The target was a YdcF family protein from Mycobacteriaceae. Its site centred on a helix bearing both acidic and nonpolar side chains, bordered by a short helical segment and several loops. The starting design, a 76-residue minibinder, faced this surface with a four-stranded sheet. All structures and changes in binding described here were computed from modelled interfaces, not measured.

Target sequence: MAIDKIDQLRPADAILILGGRGHDRYSVGLELALEGWAPNLDVSNPHDAEVAWGENYCTAPPANLRMFCFVPDPGTTRGEGRELRRLARQYGWRTVIVVTFRPHISRSRFILEQCFDGDLVMVDSPANLSLKDWTFEYLYQTAGYLRTLVEPEC

Starting binder: DIYVYGIERLKAKIKFKDKKITIFVLYFRYRNGRTKTWALFFFRGKSFALKITSKSKEEAKKKSKERVLEVVKKLL

Modelled complex:
């Protein structure tokens, strides 16, 4: 299944860090922003980001980064997609890099595409999964993906 | 290159003019053997991020302390 392909990294208008388990996604997203891949950094669940970074960059961003920190409503990828839509409409964003846990890439891309009509560049964070866990994640994401086709609303 | 296989989050402290500055060090290891280090700190109401060249997490911590001290001295 080609749904979980990592996109080729390219410059974007914003980097969106999706919330979830672990802190590595916040470290990856921050590193991409600091390297200049996008000037805007959108941070889902800023408390988790603060723990991962050791600093509250949402109130005092480093360098020339512009930070958009939010708690998604609802507390799901759809809620993150709604906030992306709001910000993208407000600021004219056409290309957004999205950082998330690799097994969630296909479902996250599909959900976010319901909310954002520009280009998504999907990037993973490290995952230490056994072969059995990878198989389960792919089957579970396939089922969730099919369910999303039935309920395809932002 | 985006194939990060390991991230170490380290903490260091330095002293400058009787004040402690806490440095959070992000040490990235990539599958191709490359590494990157970022030293993150807060000083005088502003957040800073410094890129550090290092070959190990021990060197990353040491160099981060040295580099941050250099930077804070120049901010006065």
């Amino acid at each position: 299944m080609a749904i979980d392909k990592i996109d080729q990294l390219r410059p974007a208008d914003a980097i969106l860090i999706l919330g979830g388990r672990g802190h590595d996604r916040y470290s990856v997203g921050l590193e991409l922003a600091l390297e200049g891949w996008a000037p805007n950094l959108d941070v889902s669940n800023p408390h988790d980001a603060e723990v991962a970074w050791g600093e509250n960059y949402c109130t005092a961003p480093p360098a020339n980064l512009r930070m958009f920190c939010f708690v998604p409503d609802p507390g799901t990828t759809r809620g993150e997609g709604r906030e992306l839509r709001r910000l993208a409409r407000q600021y004219g964003w056409r290309t957004v890099i999205v950082v998330t846990f690799r097994p969630h890439i296909s479902r996250s891309r599909f959900i976010l595409e319901q909310c954002f009509d520009g280009d998504l560049v999907m990037v993973d964070s490290p995952a230490n999964l056994s072969l059995k866990d990878w198989t389960f994640e792919y089957l579970y994401q396939t089922a969730g993906y099919l369910r999303t086709l039935v309920e395809p609303e932002c | 290159d985006i194939y990060v296989y390991g991230i170490e989050r380290l903490k260091a402290k330095i002293k400058f003019k009787d004040k402690k500055i806490t440095i959070f060090v992000l040490y990235f290891r990539y599958r191709n053997g490359r590494t990157k280090t970022w030293a993150l700190f807060f000083f005088r109401g502003k957040s800073f991020a410094l890129k550090i060249t290092s070959k190990s997490k021990e060197e990353a911590k040491k160099k981060s302390k040295e580099r941050v001290l250099e930077v804070v001295k120049k901010l006065l």

Each round altered the binder and compared the variant with the incumbent, the best design up to that point.

## Round 1: I7K

With I7K, predicted affinity fell sharply. The isoleucine, on the first strand, had rested against target D24, S27 and P126; the lysine variant could not be placed reliably. Despite the nearby aspartate, this spot probably suited a compact nonpolar group better than a long, charged one.

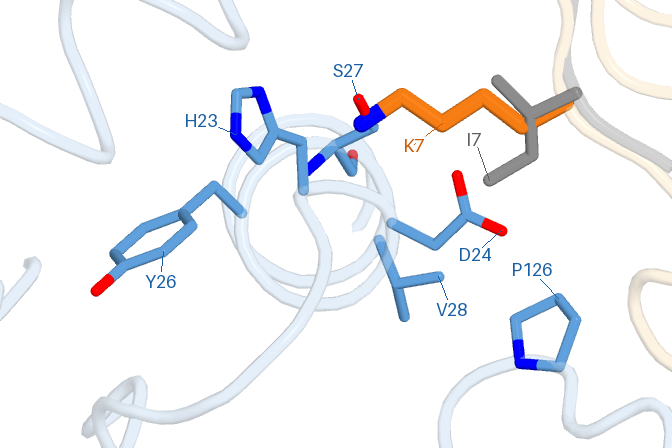
I7K overlaid on the incumbent's pose near target D24, S27 and P126, with the old side chain gray, the new one orange and target residues blue. Only one of the repeated predictions is pictured each time, with dashes for its possible hydrogen bonds; the discussion ignores those that don't recur across predictions.

## Round 2: W38M

W38M made a much poorer predicted binder. On the third strand, tryptophan had covered target L34 and E35, whereas methionine lay against L30, E31 and L34. Binder S47 also lost contact with target P62, and binder K51 its salt bridge to target E35, suggesting that the broad ring helped seat the neighbouring strand.

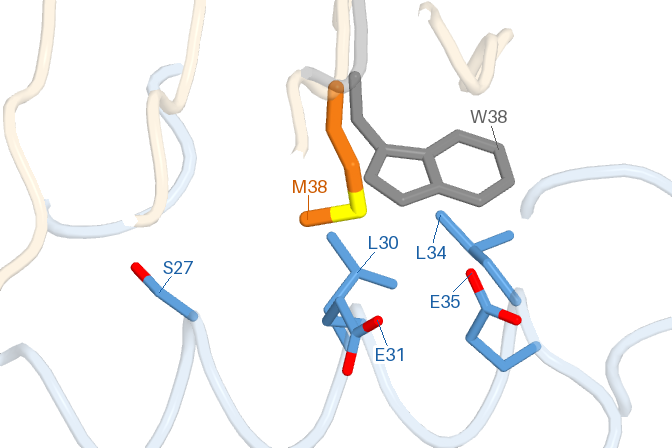
W38M beside target L30, E31, L34 and E35.

## Round 3: F28D and K36R

Together, F28D and K36R ranked far lower, with no dependable pose. Binder F28 had lain against target S27 and E31, while binder K36 formed salt bridges with target E31 and E35. Arginine kept the positive charge, but aspartate replaced a ring with a negative charge near a glutamate. Repulsion was plausible, although neither substitution was tested alone.

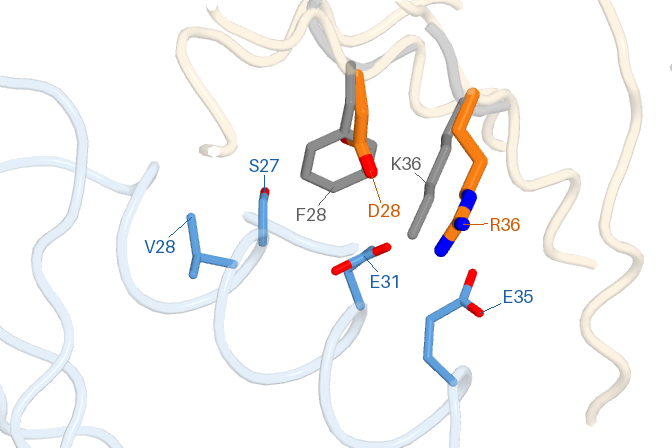
F28D and K36R superimposed on the incumbent's pose, with target S27, E31 and E35.

## Round 4: K51E

K51E was predicted to impair binding severely. The lysine, on the fourth strand, had paired with target E35. Reversing its charge presumably turned attraction into repulsion, and no convincing complex emerged.

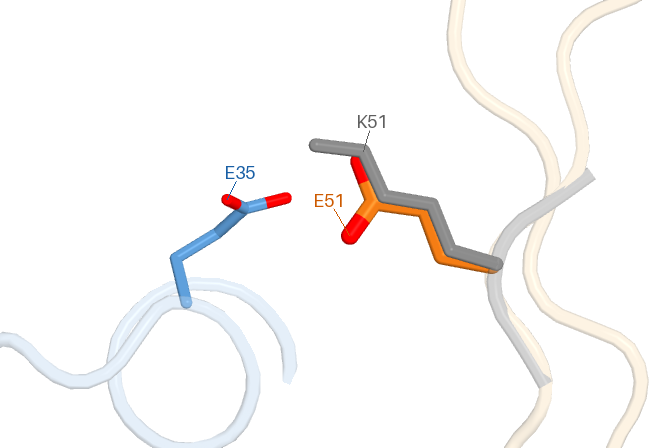
K51E overlaid on the incumbent's pose beside target E35.

## Round 5: L40R

The modelled interface deteriorated greatly with L40R, leaving the binder's position uncertain. Leucine on the third strand had nestled against target Y57. Arginine probably brought too much length and charge into these nonpolar surroundings.

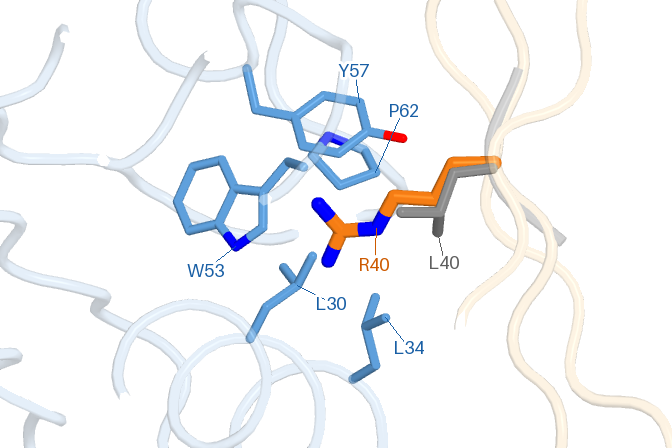
L40R laid onto the incumbent's pose among target L30, L34, W53 and Y57.

## Round 6: A49L

A49L ranked far below the incumbent and gave no reliable pose. Alanine's methyl group, on the fourth strand, already touched target L34, so there may have been no room for leucine.

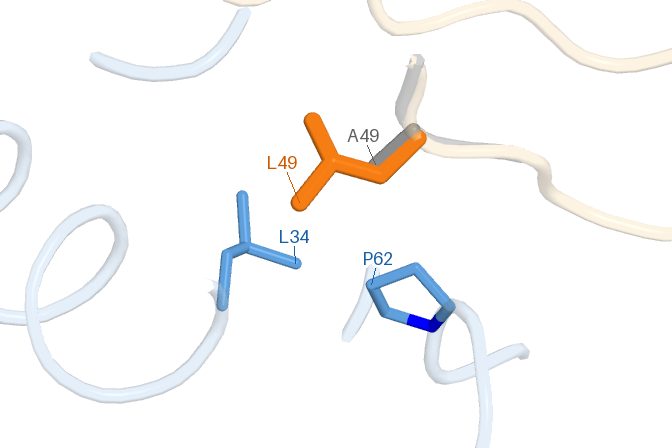
A49L superimposed on the incumbent's pose near target L34 and P62.

## Round 7: Y30A

Predicted affinity dropped steeply with Y30A. The second-strand tyrosine had hydrogen-bonded to target E31. Alanine removed both hydroxyl and ring, and either loss could have explained why the variant found no settled position.

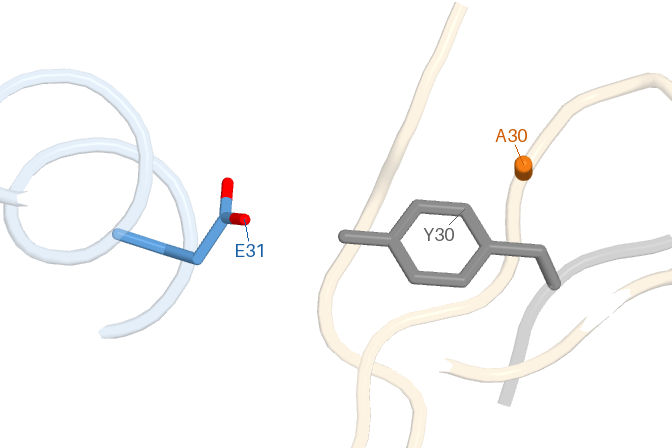
Y30A overlaid on the incumbent's pose next to target E31.

## Round 8: I7V

I7V was a better predicted binder and became the incumbent. Where isoleucine had pressed against target D24, S27 and P126, valine only grazed these residues and V28. Lighter contact did not itself explain the gain, but alongside I7K it suggested a preference for a small nonpolar side chain.

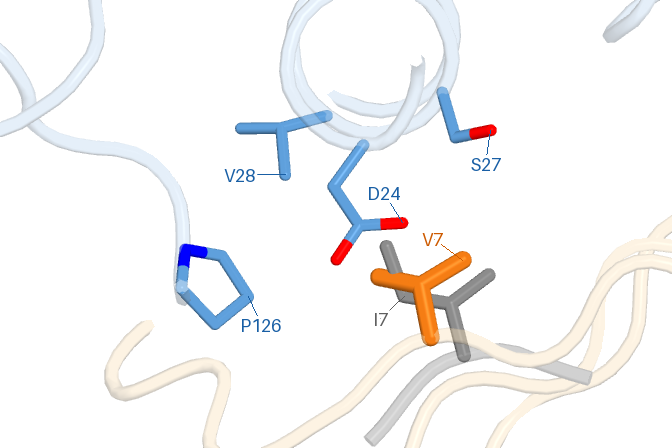
I7V with target D24, S27, V28 and P126.

## Round 9: F48P and K51M

Combining F48P with K51M caused a large fall in predicted affinity, and the pose became indeterminate. The backbone of binder F48 had hydrogen-bonded to target Y57; proline lacks an amide hydrogen and tends to disrupt strands. Methionine, meanwhile, could not replace the salt bridge from binder K51 to target E35. Either substitution could have been responsible.

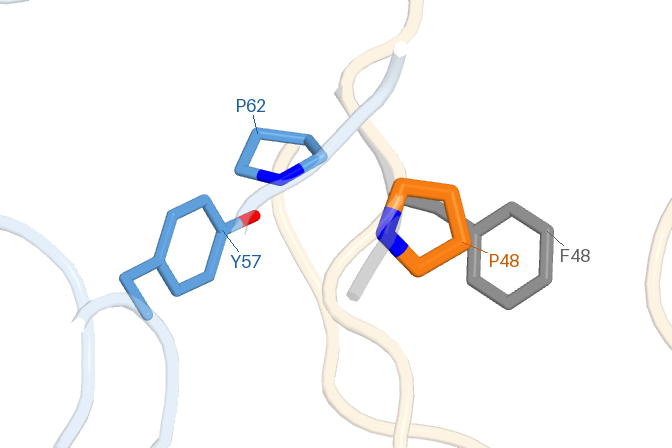
F48P laid onto the incumbent's pose near target Y57 and P62.

## Round 10: R31I

R31I ranked lower. The arginine, in a binder loop, had touched target I3 while lying near the similarly charged target R102. Isoleucine made no lasting contact, and binder I2 lost its packing against target L9. These losses apparently outweighed any relief from repulsion.

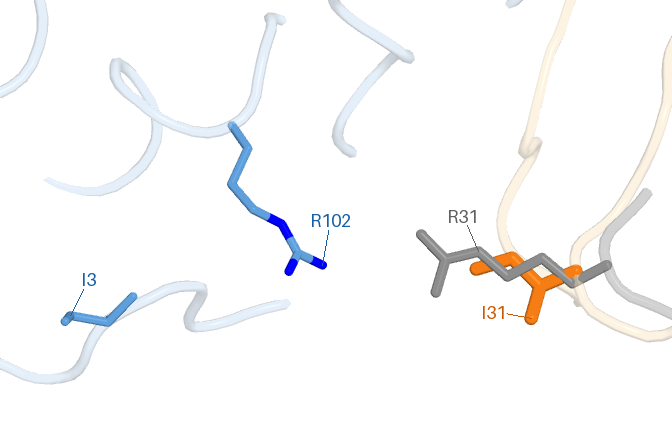
R31I with target I3 and R102.

## Round 11: S47N

The modelled interface improved with S47N, which was carried forward. Serine, on the fourth strand, had contacted target Y57 and P62 and hydrogen-bonded to the backbone of A60. Asparagine kept these interactions and also bonded to the backbone of target E55 and N56, its longer amide probably fitting the loop better. Elsewhere, binder V7 settled against target D24, while binder L40 lost contact with target Y57.

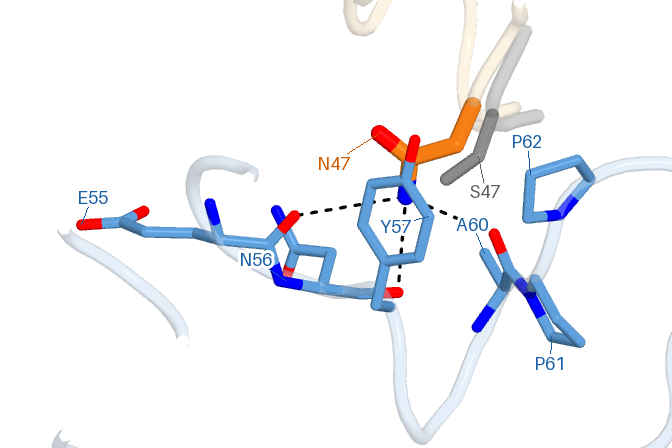
S47N beside target E55, N56, Y57, A60 and P62.

## Round 12: R9E and V71K

Predicted affinity rose with R9E and V71K, and both entered the incumbent. On the first strand, arginine had formed a salt bridge with target D24 and touched A52. Glutamate kept the A52 contact, leaned on target H23 and hydrogen-bonded to H23 and S27, despite lying near the negative D24. Binder F24 also gained contact with target A52. Position 71, in the binder's helix, made no persistent target contact before or after, so R9E was the likelier cause, though it was not isolated.

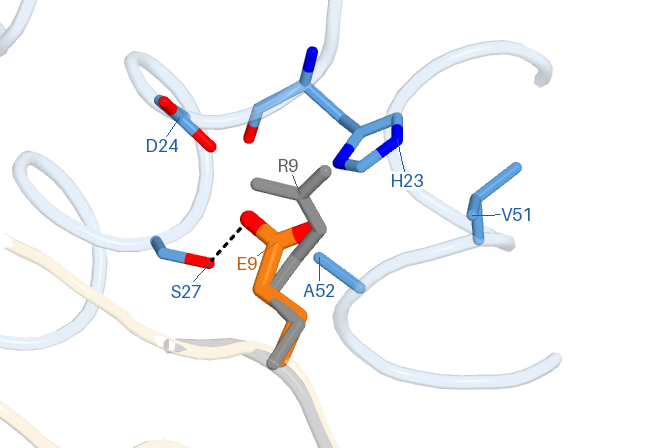
R9E among target H23, D24, S27 and A52.

## Round 13: F42N

F42N was a far poorer predicted binder. The third-strand phenylalanine had by now come to rest on target N56; asparagine merely brushed E55, and the binder shifted. Binder W38 gained a hydrogen bond to target E31, but binder I2 and Y3 lost their contacts with target L9, W37 and I6. The ring seemed to steady the whole pose.

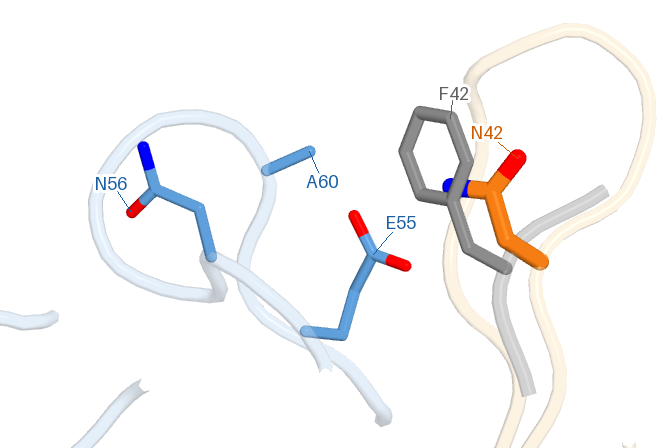
F42N near target E55, N56 and A60.

## Round 14: L26Y

With L26Y, the design ranked much lower and lacked a trustworthy pose. Leucine on the second strand had fitted against target S27, where a longer, rigid tyrosine may have crowded the helix.

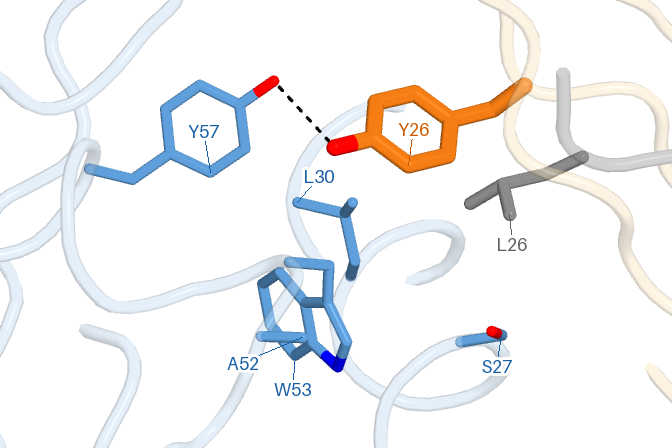
L26Y with target S27, L30, A52, W53 and Y57.

## Round 15: E9D and F42D

The pairing of E9D and F42D was predicted to impair binding greatly. Binder D9, shorter than glutamate, lost the hydrogen bonds to target H23 and S27 and only skimmed S27. Binder D42 made no sustained contact where phenylalanine had met target N56. The effects could not be separated, although round 13 had shown that replacing this ring could be costly by itself.

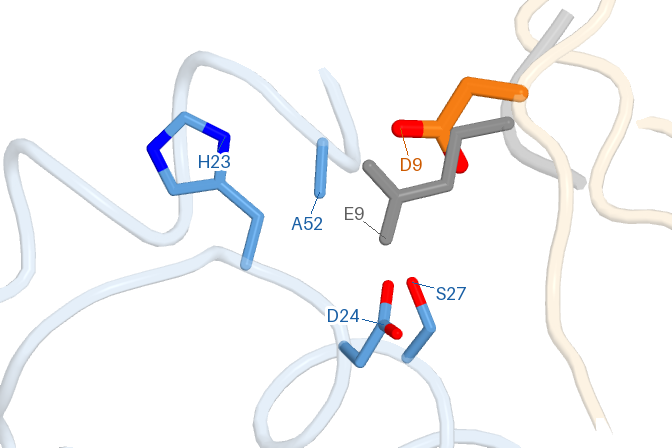
E9D beside target H23, D24, S27 and A52.

## Round 16: Y3R

Y3R left predicted affinity essentially unchanged and was not retained. In the binder's N-terminal loop, arginine lay against target I6 as tyrosine had, and binder V7 gained contact with target S27. The contact with target I6 apparently did not require a ring.

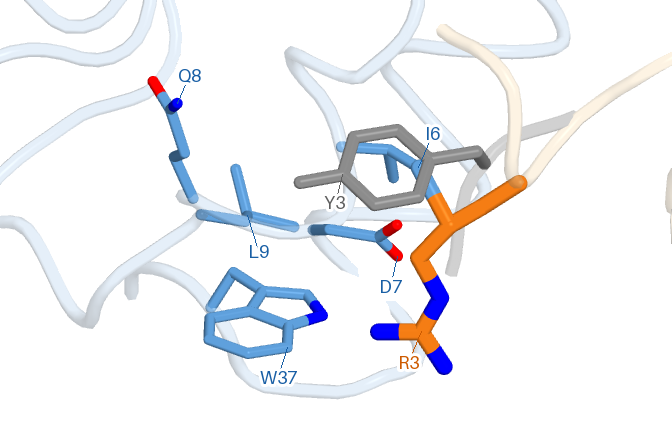
Y3R near target I6, D7, Q8, L9 and W37.

## Round 17: A49L

A49L, now applied to the updated incumbent, again made the modelled interface deteriorate sharply. Alanine had still been touching target L34, and the leucine variant once more had no credible pose, supporting the inference of a tight space.

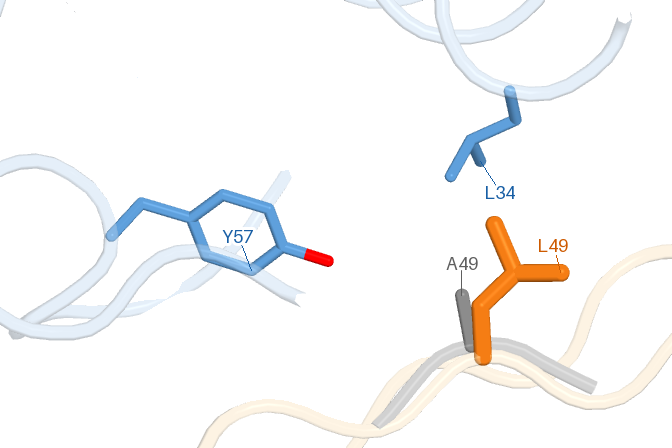
A49L overlaid on the incumbent's pose near target L34 and Y57.

## Round 18: F24Y

F24Y ranked about level with the incumbent, which stayed in place. On the second strand, either ring covered target A52, W53 and G54, and the added hydroxyl brought no evident benefit.

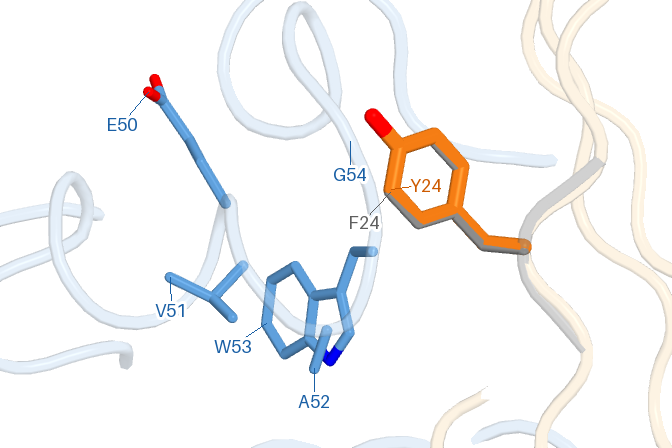
F24Y against target A52, W53 and G54.

## Round 19: V4Q

Predicted affinity fell heavily with V4Q, and no clear pose remained. Valine in the N-terminal loop had sat against target P126. The longer, polar glutamine was probably a poor match for proline's nonpolar ring.

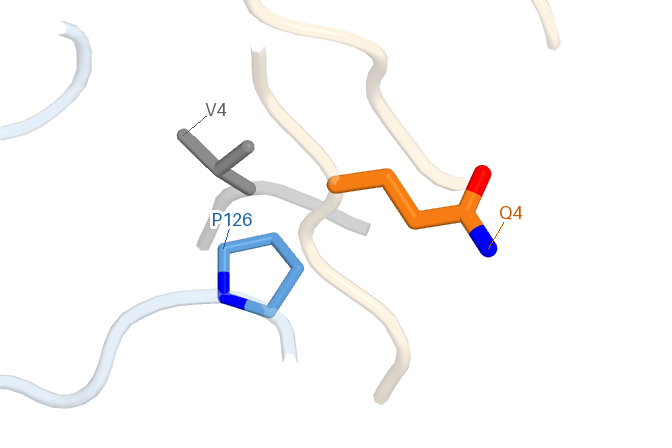
V4Q superimposed on the incumbent's pose beside target P126.

## The final design

The best design overall carried I7V, R9E, S47N and V71K. It was a far better predicted binder than the starting design, and its interface was modelled with confidence.

Final binder: DIYVYGVEELKAKIKFKDKKITIFVLYFRYRNGRTKTWALFFFRGKNFALKITSKSKEEAKKKSKERVLEKVKKLL

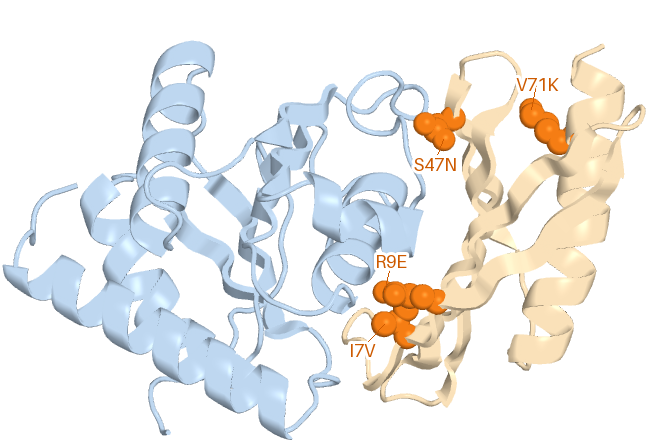
The whole final complex, with the target pale blue, the binder pale orange and side chains that differed from the start as orange spheres.

## What the predictions favored

Along the target's central helix, the predictions favored polar partners for E31 and E35: binder Y30 as a hydrogen-bond partner and K51 as a positive charge. Binder K36 and F28 also met this patch, but were changed only together. Nonpolar packing called for matched sizes, with broad W38 and small A49 against target L34, leucine at binder positions 26 and 40, and valine at 4 and 7.

Around target residues 52 to 62, they favored rings at binder positions 24 and 42 and an asparagine at 47 to bond with the loop backbone. Glutamate at binder position 9 appeared well suited to target H23 and S27, with the caveat that it arrived alongside V71K. Binder R31 was preferred to isoleucine, while position 3 tolerated arginine.

The changes to avoid, on these predictions, were an acid facing target E35, charged or polar replacements at binder positions 4, 7, 40 and 42, added bulk at 26 and 49, and loss of the rings at 30 and 38.